# Reshaping a minibinder against an AraC-type domain

The target was an AraC-type arabinose-binding/dimerisation domain-containing protein from Streptosporangiaceae.

Target sequence: MTVVRAGSRWRDHRPAWSDLTAAGIFRMPAAGGHFDRHHHDCAEYWLIINGQATVWSGGHTYHVGPGDLLCTPTGDEHDILAVHSPLLGFFFEGPLPPGGRPGHLHTSPEQAAGHAVPLLPLPTDFTGSHHLA

Starting binder: RLTREDIDIALRAYPDAAEDDYSDDEEEDENGRFAFQLNRLDDGSSVLRVTDMRSPAGERYFFYFDADRRLLKIR

This is the structural model for those sequences.
């Protein structure tokens, strides 16, 4: 299989030659968004397709917008702290080492329960990209 | 808000396959009433996020399990 359709689960459609652990679309609405700060036993990448957000990765806050790629190494926590517009992105995860656990990993029940993601005004010092092109 | 009956329905509707899946994948029950995401901790305990899809605001509830999958509390 060389095309995985939007909305398909990666685990059910993964090409046999691929070593990506997971891949898919993620969304965060302007209102009512929710997110759990977490880490993985593999690297994770967020490609922003549409919208702007303030995100956390590995102890740092970043402004991200369309075309930006957030790169988070294995073991580093990442999070969505706020959206500035409805967010659409594509994530993918690198190879899982032997003994690695897939999915979101958390160090406390409160972290695992997650938090509301507020809609906040676009920061005046926003450094993320504004458009794909 | 979830009633006690709704809680029992959600727990019975939580699919066994979702317990083996990635915690970042949301799974709906067969009736589309609930969406589930299982978030695991390093000690083997977990938090199941249950979204009520009938709620206009997408109300969320959190089921806390210990490492033996015993339900400890719901928020």
């Amino acid at each position: 299989m060389t095309v995985v359709r939007a909305g398909s689960r990666w685990r059910d459609h993964r090409p046999a030659w691929s070593d990506l652990t997971a891949a898919g679309i993620f969304r965060m609405p302007a209102a009512g968004g929710h997110f759990d700060r977490h880490h993985h036993d593999c690297a994770e990448y967020w490609l922003i397709i549409n919208g702007q957000a303030t995100v956390w990765s590995g102890g740092h806050t970043y402004h991200v917008g369309p075309g930006d790629l957030l790169c988070t190494p294995t073991g580093d926590e990442h999070d969505i702290l706020a959206v500035h517009s409805p967010l659409l992105g594509f994530f993918f995860e690198g190879p899982l080492p032997p003994g690695g656990r897939p999915g979101h990993l958390h160090t406390s029940p409160e972290q695992a329960a997650g938090h509301a993601v507020p809609l906040l005004p676009l920061p005046t010092d926003f450094t993320g990209s504004h458009h794909l092109a | 808000r979830l009633t006690r009956e709704d809680i029992d329905i959600a727990l019975r509707a939580y699919p066994d396959a979702a317990e083996d899946d990635y915690s970042d994948d949301e799974e709906e029950d067969e009736n589309g009433r609930f969406a589930f995401q299982l978030n695991r901790l390093d000690d083997g305990s977990s938090v199941l996020r249950v979204t009520d899809m009938r709620s206009p605001a997408g109300e969320r509830y959190f089921f806390y399990f210990d490492a033996d999958r015993r339900l400890l509390k719901i928020r």

All structures and binding effects described here were computed, not measured in a laboratory.

## Mutant 1: Y22R+L41R

The binder's loop residue Y22 rested on target A22, while L41, in its first strand, lay against target S108 and P109. The double replacement ranked worse than the starting design, the initial reference. No reliable pose emerged, perhaps because long, charged side chains suited these compact contacts poorly.

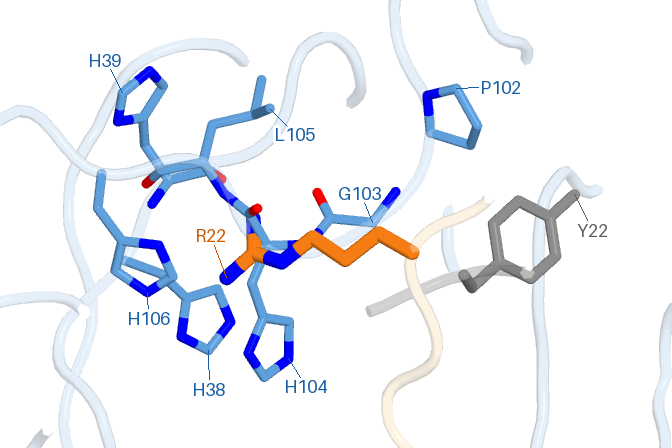
Y22R, overlaid on the reference pose near target P102–H106, with the old side chain gray, the new one orange and target residues blue. Here and below, any dashes link polar atoms that lie close in one sampled model; some don't hold up in repeat predictions, and the text doesn't count them.

## Mutant 2: D24E+Y64K

Binder loop residue D24 sat near the like-charged target E44 and E93, and Y64, in the third strand, covered target P109. This pair was predicted to impair binding and left the docking uncertain. Glutamate preserved the potential repulsion, while lysine removed an aromatic partner for proline.

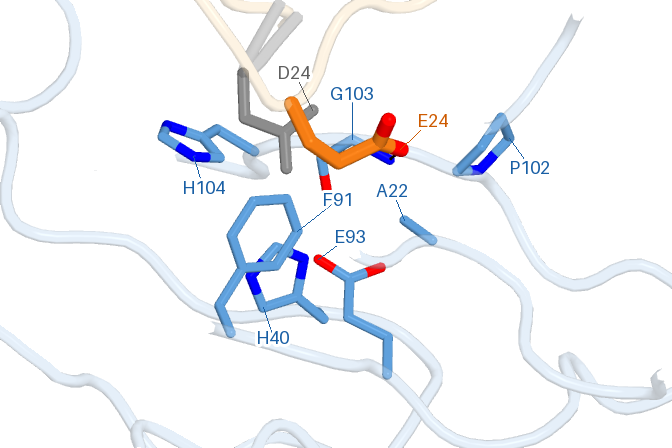
D24E near target H40, F91, E93 and H104.

## Mutant 3: Q37K+N39S

In the binder's first strand, Q37 grazed target D36 and H104. N39 contacted target H106 and A112 and hydrogen-bonded to the latter's backbone. The mutant ranked worse, without a convincing placement. Serine may have been too short for that bond, though the added lysine could also have mattered.

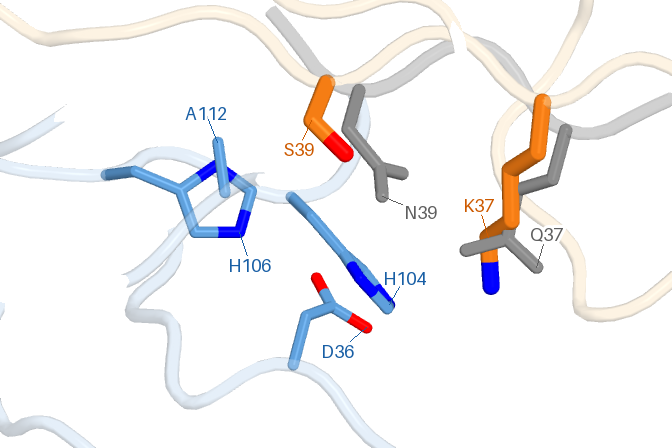
Q37K+N39S beside target D36, H104, H106 and A112.

## Mutant 4: N39L+D42N+F62M+Y64F

Alongside N39 and Y64, this mutant changed loop residue D42, salt-bridged to target R101, and third-strand F62, which lay against target H34 and A113. Predicted binding suffered, and the complex was poorly defined. Leucine cannot supply asparagine's side-chain hydrogen bond, but that was only one possible cause.

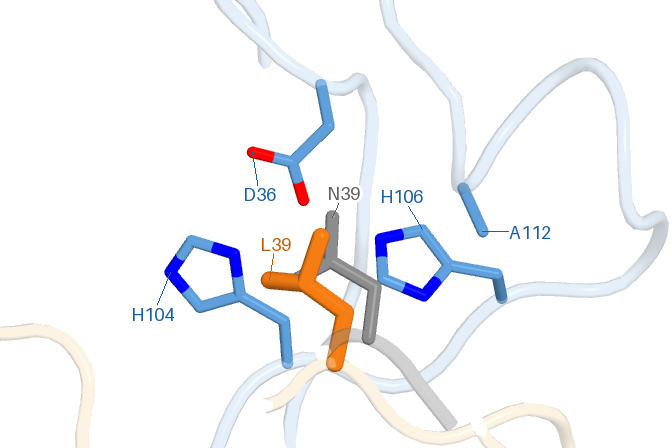
N39L among target D36, H104, H106 and A112.

## Mutant 5: D42F

Here the binder's salt-bridging D42 alone became aromatic. The ranking was essentially unchanged, and the starting design remained the reference. F42 only brushed target R101, and binder N39 lost its packing against target A112. However, binder Y22 now touched R101 and the backbone of binder R40 hydrogen-bonded to it, possibly compensating for the missing charge pair.

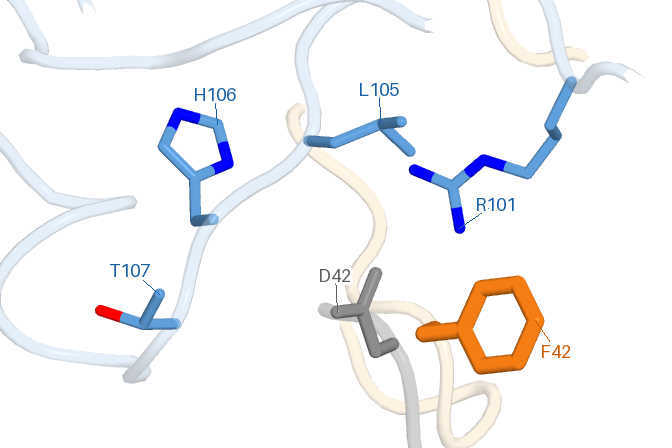
D42F near target R101 and L105–T107.

## Mutant 6: D21G+N39Q

Binder loop residue D21 had no persistent partner, whereas N39 bonded to the target's A112 backbone. Together these replacements ranked worse, and the binder could not be placed reliably. Glutamine keeps the amide but extends it, so reach may have mattered; glycine could also have loosened the loop.

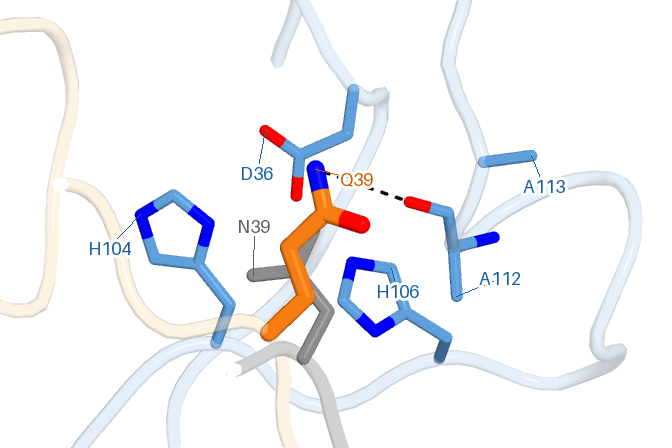
N39Q near target D36, H106 and A112.

## Mutant 7: D21M+Y22I+L41R+R49V

Binder D21 was free of lasting contacts, Y22 touched target A22, L41 met target S108 and P109, and second-strand R49 leaned on target H34. The combination was predicted to impair binding, with no dependable pose. L41R had also appeared in mutant 1, making it a suspect, although neither mutant isolated it.

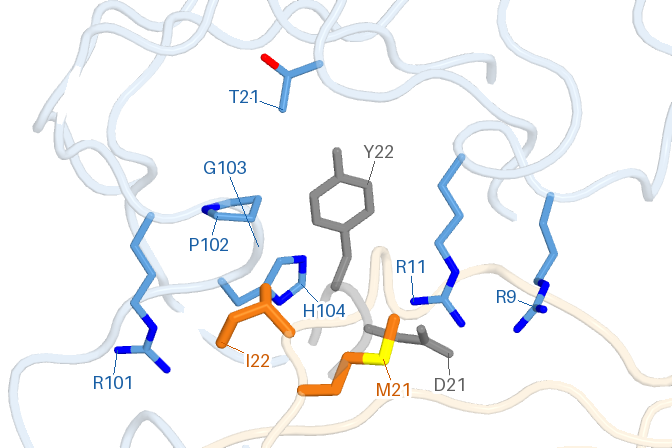
D21M+Y22I with target R9, R11, T21 and R101–H104.

## Mutant 8: R60E

R60, in the binder's third strand, hydrogen-bonded to the target's G32 backbone and lay against H34. Reversing its charge ranked worse and left the docking unresolved. Glutamate normally cannot donate a side-chain hydrogen bond, so it probably made a poor partner for this backbone site.

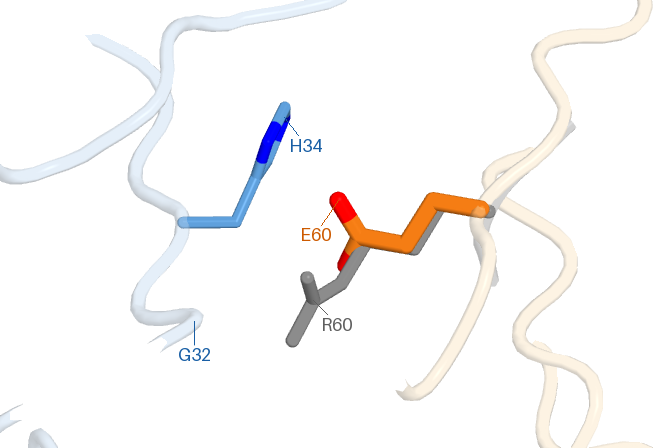
R60E, overlaid on the reference pose beside target G32 and H34.

## Mutant 9: S23Y+E27R+N39M+R60P

In the binder's loop, S23 bonded to the target's H104 backbone and E27 formed salt bridges with target R9 and R11. N39 and R60 bonded to the backbone at target A112 and G32. The mutant ranked worse and had no credible pose. Disrupted hydrogen bonds, charge repulsion and a proline within a strand were all plausible causes.

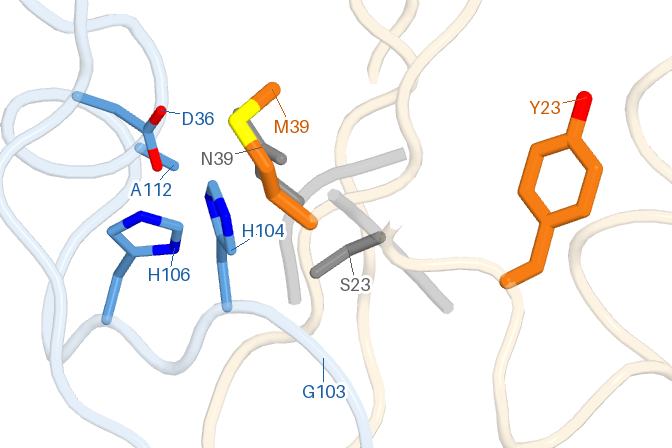
S23Y+N39M near target G103, H104, H106 and A112.

## Mutant 10: R40N+L41Y

In the binder's first strand, R40 made a backbone-to-backbone hydrogen bond with target H106, and L41 sat against target S108 and P109. Replacing both was predicted to impair binding, and the placement became uncertain. Asparagine could in principle retain the backbone bond, so crowding by tyrosine seemed the likelier explanation.

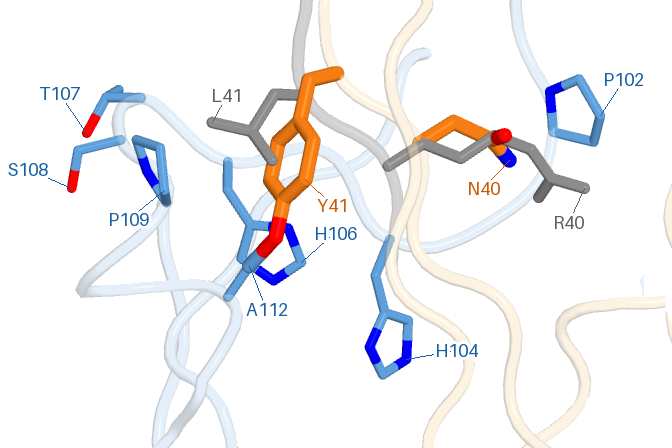
R40N+L41Y along target H106–P109 and A112.

## Mutant 11: E27F

Binder loop residue E27 lay against target R9 and paired electrostatically with R9 and R11. Phenylalanine ranked better, and this mutant became the reference. F27 itself made no lasting target contact. Instead, binder D24 moved clear of target E93, touched G103 and hydrogen-bonded to the H104 backbone. The benefit probably came indirectly, from a better-seated loop.

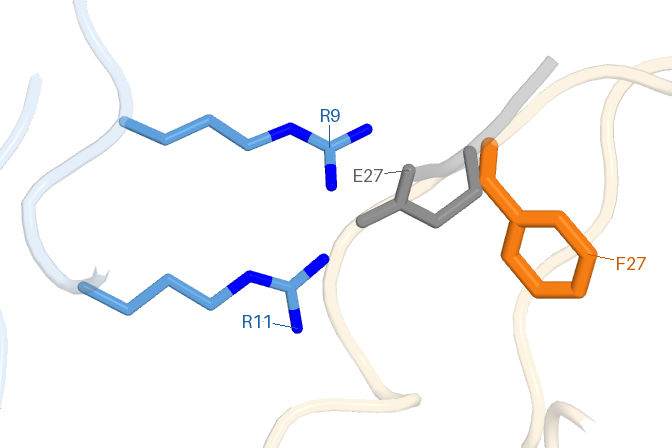
E27F with target R9 and R11.

## Mutant 12: D24G+M53L

Binder D24 now contacted target G103 and H104, including the latter's backbone, while M53, in another loop, had no steady partner. The pair was predicted to improve binding and joined E27F in the reference. G24 only skimmed H104 and L53 stayed out of contact, but binder Y22 settled against target A22 and G103 and hydrogen-bonded to E93. Removing an acid near this acidic patch may have let the tyrosine in, although M53L was not tested separately.

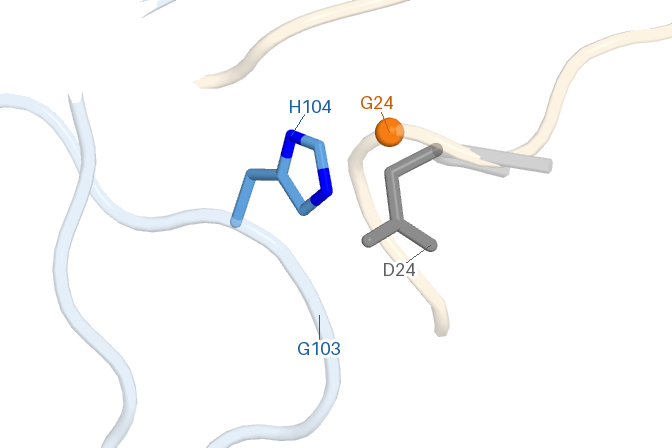
D24G beside target G103 and H104.

## Mutant 13: L41I+D42G+V47I+R60H

Binder L41 touched target S108, P109 and A112, and second-strand V47 met P109, A112 and A113. D42 paired with target R101, and R60 engaged G32 and H34. This mutant ranked far worse.

The binder shifted: I41 lost S108, I47 kept only A113, G42 lost the salt bridge and H60 retained only H34. Binder Y22 also lost target A22 and E93, and S23 a hydrogen bond to H104. New loop contacts with target R9 and H104 evidently did not compensate. The isoleucines may have fitted poorly against the target's short helical segment.

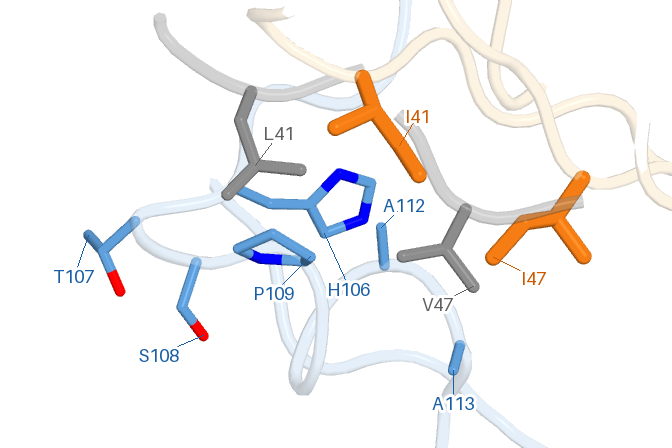
L41I+V47I against target S108, P109, A112 and A113.

## Mutant 14: S23T+N39G+L41K+R60L

Binder S23, N39 and R60 bonded to the target backbone at H104, A112 and G32, respectively, and L41 nestled by P109. The replacements were predicted to impair binding severely, leaving no trustworthy pose. Glycine and leucine removed hydrogen-bonding groups while lysine brought charge to a largely nonpolar contact, so the damage may have been cumulative.

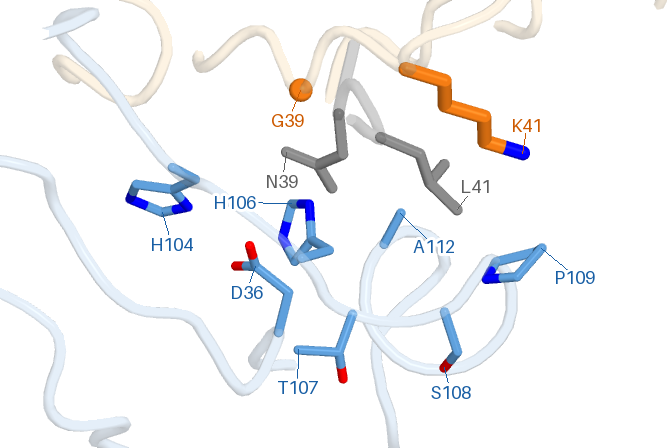
N39G+L41K near target H106, S108, P109 and A112.

## Mutant 15: D21P+D42E+R60H+R69H

Among the binder's loop residues, D21 now touched target P102, D42 paired with target R101 and R69 had no regular partner. R60 engaged target G32 and H34. This combination ranked better and was carried forward as the reference.

E42 kept the salt bridge, and H60 preserved both the G32 hydrogen bond and the H34 contact, suggesting that arginine was unnecessary there. P21 made only glancing contact with P102, and H69 remained unengaged. These contacts did not explain the gain, though proline may have stiffened the loop.

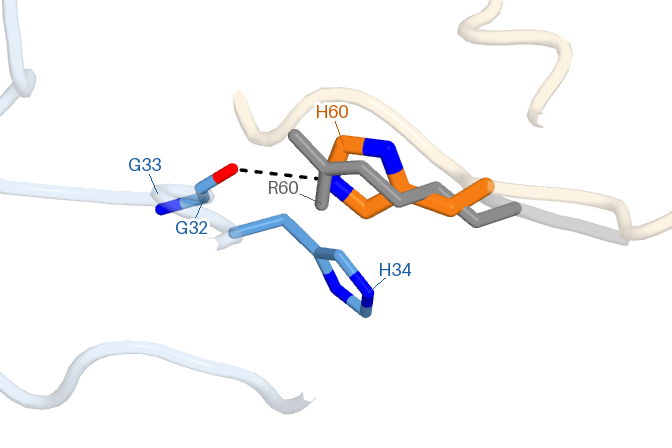
R60H beside target G32, G33 and H34.

## Mutant 16: Y14F+N39H+H60R+F62Y

Y14, in the binder's first helix, had no steady target contact. N39 hydrogen-bonded to target D36 and the A112 backbone, H60 engaged target G32 and H34, and F62 touched H34 and A113. The mutant ranked far worse.

F14 stayed out of contact, R60 kept the same partners, and binder Y62 and R49 gained hydrogen bonds to target H34. H39 packed against target D36, H104, H106 and A112 but lost the asparagine's hydrogen bonds, a plausible though unisolated cause.

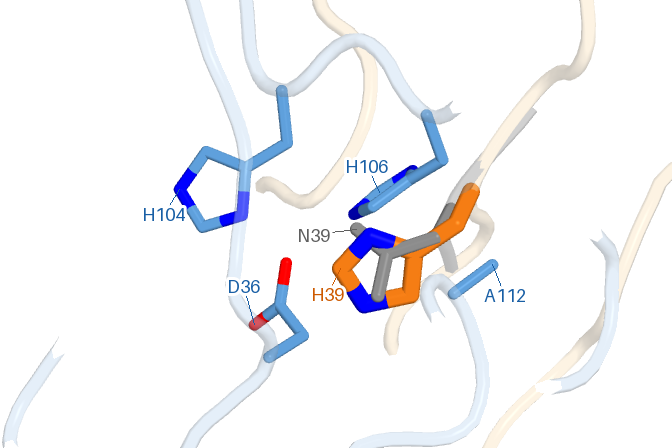
N39H among target D36, H104, H106 and A112.

## The resulting design

Mutant 15 was the best overall, carrying D21P+D24G+E27F+D42E+M53L+R60H+R69H. It ranked far better than the start and had a confidently predicted interface.

Final binder: RLTREDIDIALRAYPDAAEDPYSGDEFEDENGRFAFQLNRLEDGSSVLRVTDLRSPAGEHYFFYFDADHRLLKIR

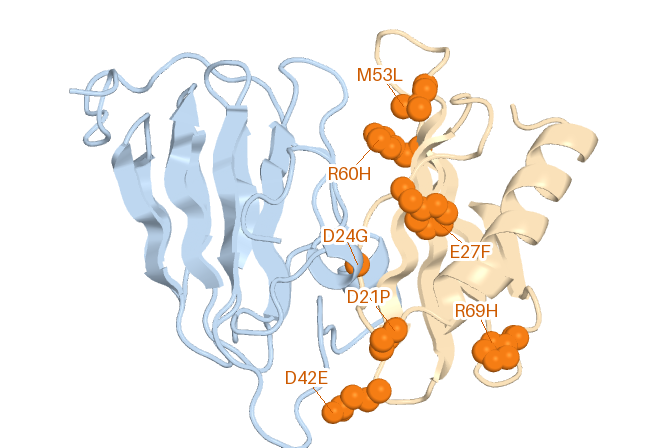
The final complex, with the target pale blue, the binder pale orange and side chains differing from the start as orange spheres.

## What the predictions favor

The predictions favored a binder sheet with L41, V47 and aromatic F62 and Y64 covering target P109, A112 and A113, and with R49 and F62 against target H34. Charge or altered bulk at binder position 41 accompanied poorer rankings, though always alongside other replacements.

Precise hydrogen bonding also appeared important. Binder N39 linked target D36 and A112, and every mutant replacing it ranked worse, although none changed it alone. At binder position 60, histidine or arginine could bond to target G32, whereas glutamate was disfavored.

In the binder's loop, the favored arrangement placed Y22 against target A22 and E93 and S23 along the P102–H104 backbone, with glycine rather than an acid at position 24. Salt bridges seemed more negotiable: binder D20 and D25 ended up serving the target's R9/R11 patch, while position 42 tolerated either acid or phenylalanine. Above all, the predictions favored preserving the sheet's fit and hydrogen bonds while keeping the loop's negative charge away from target E93.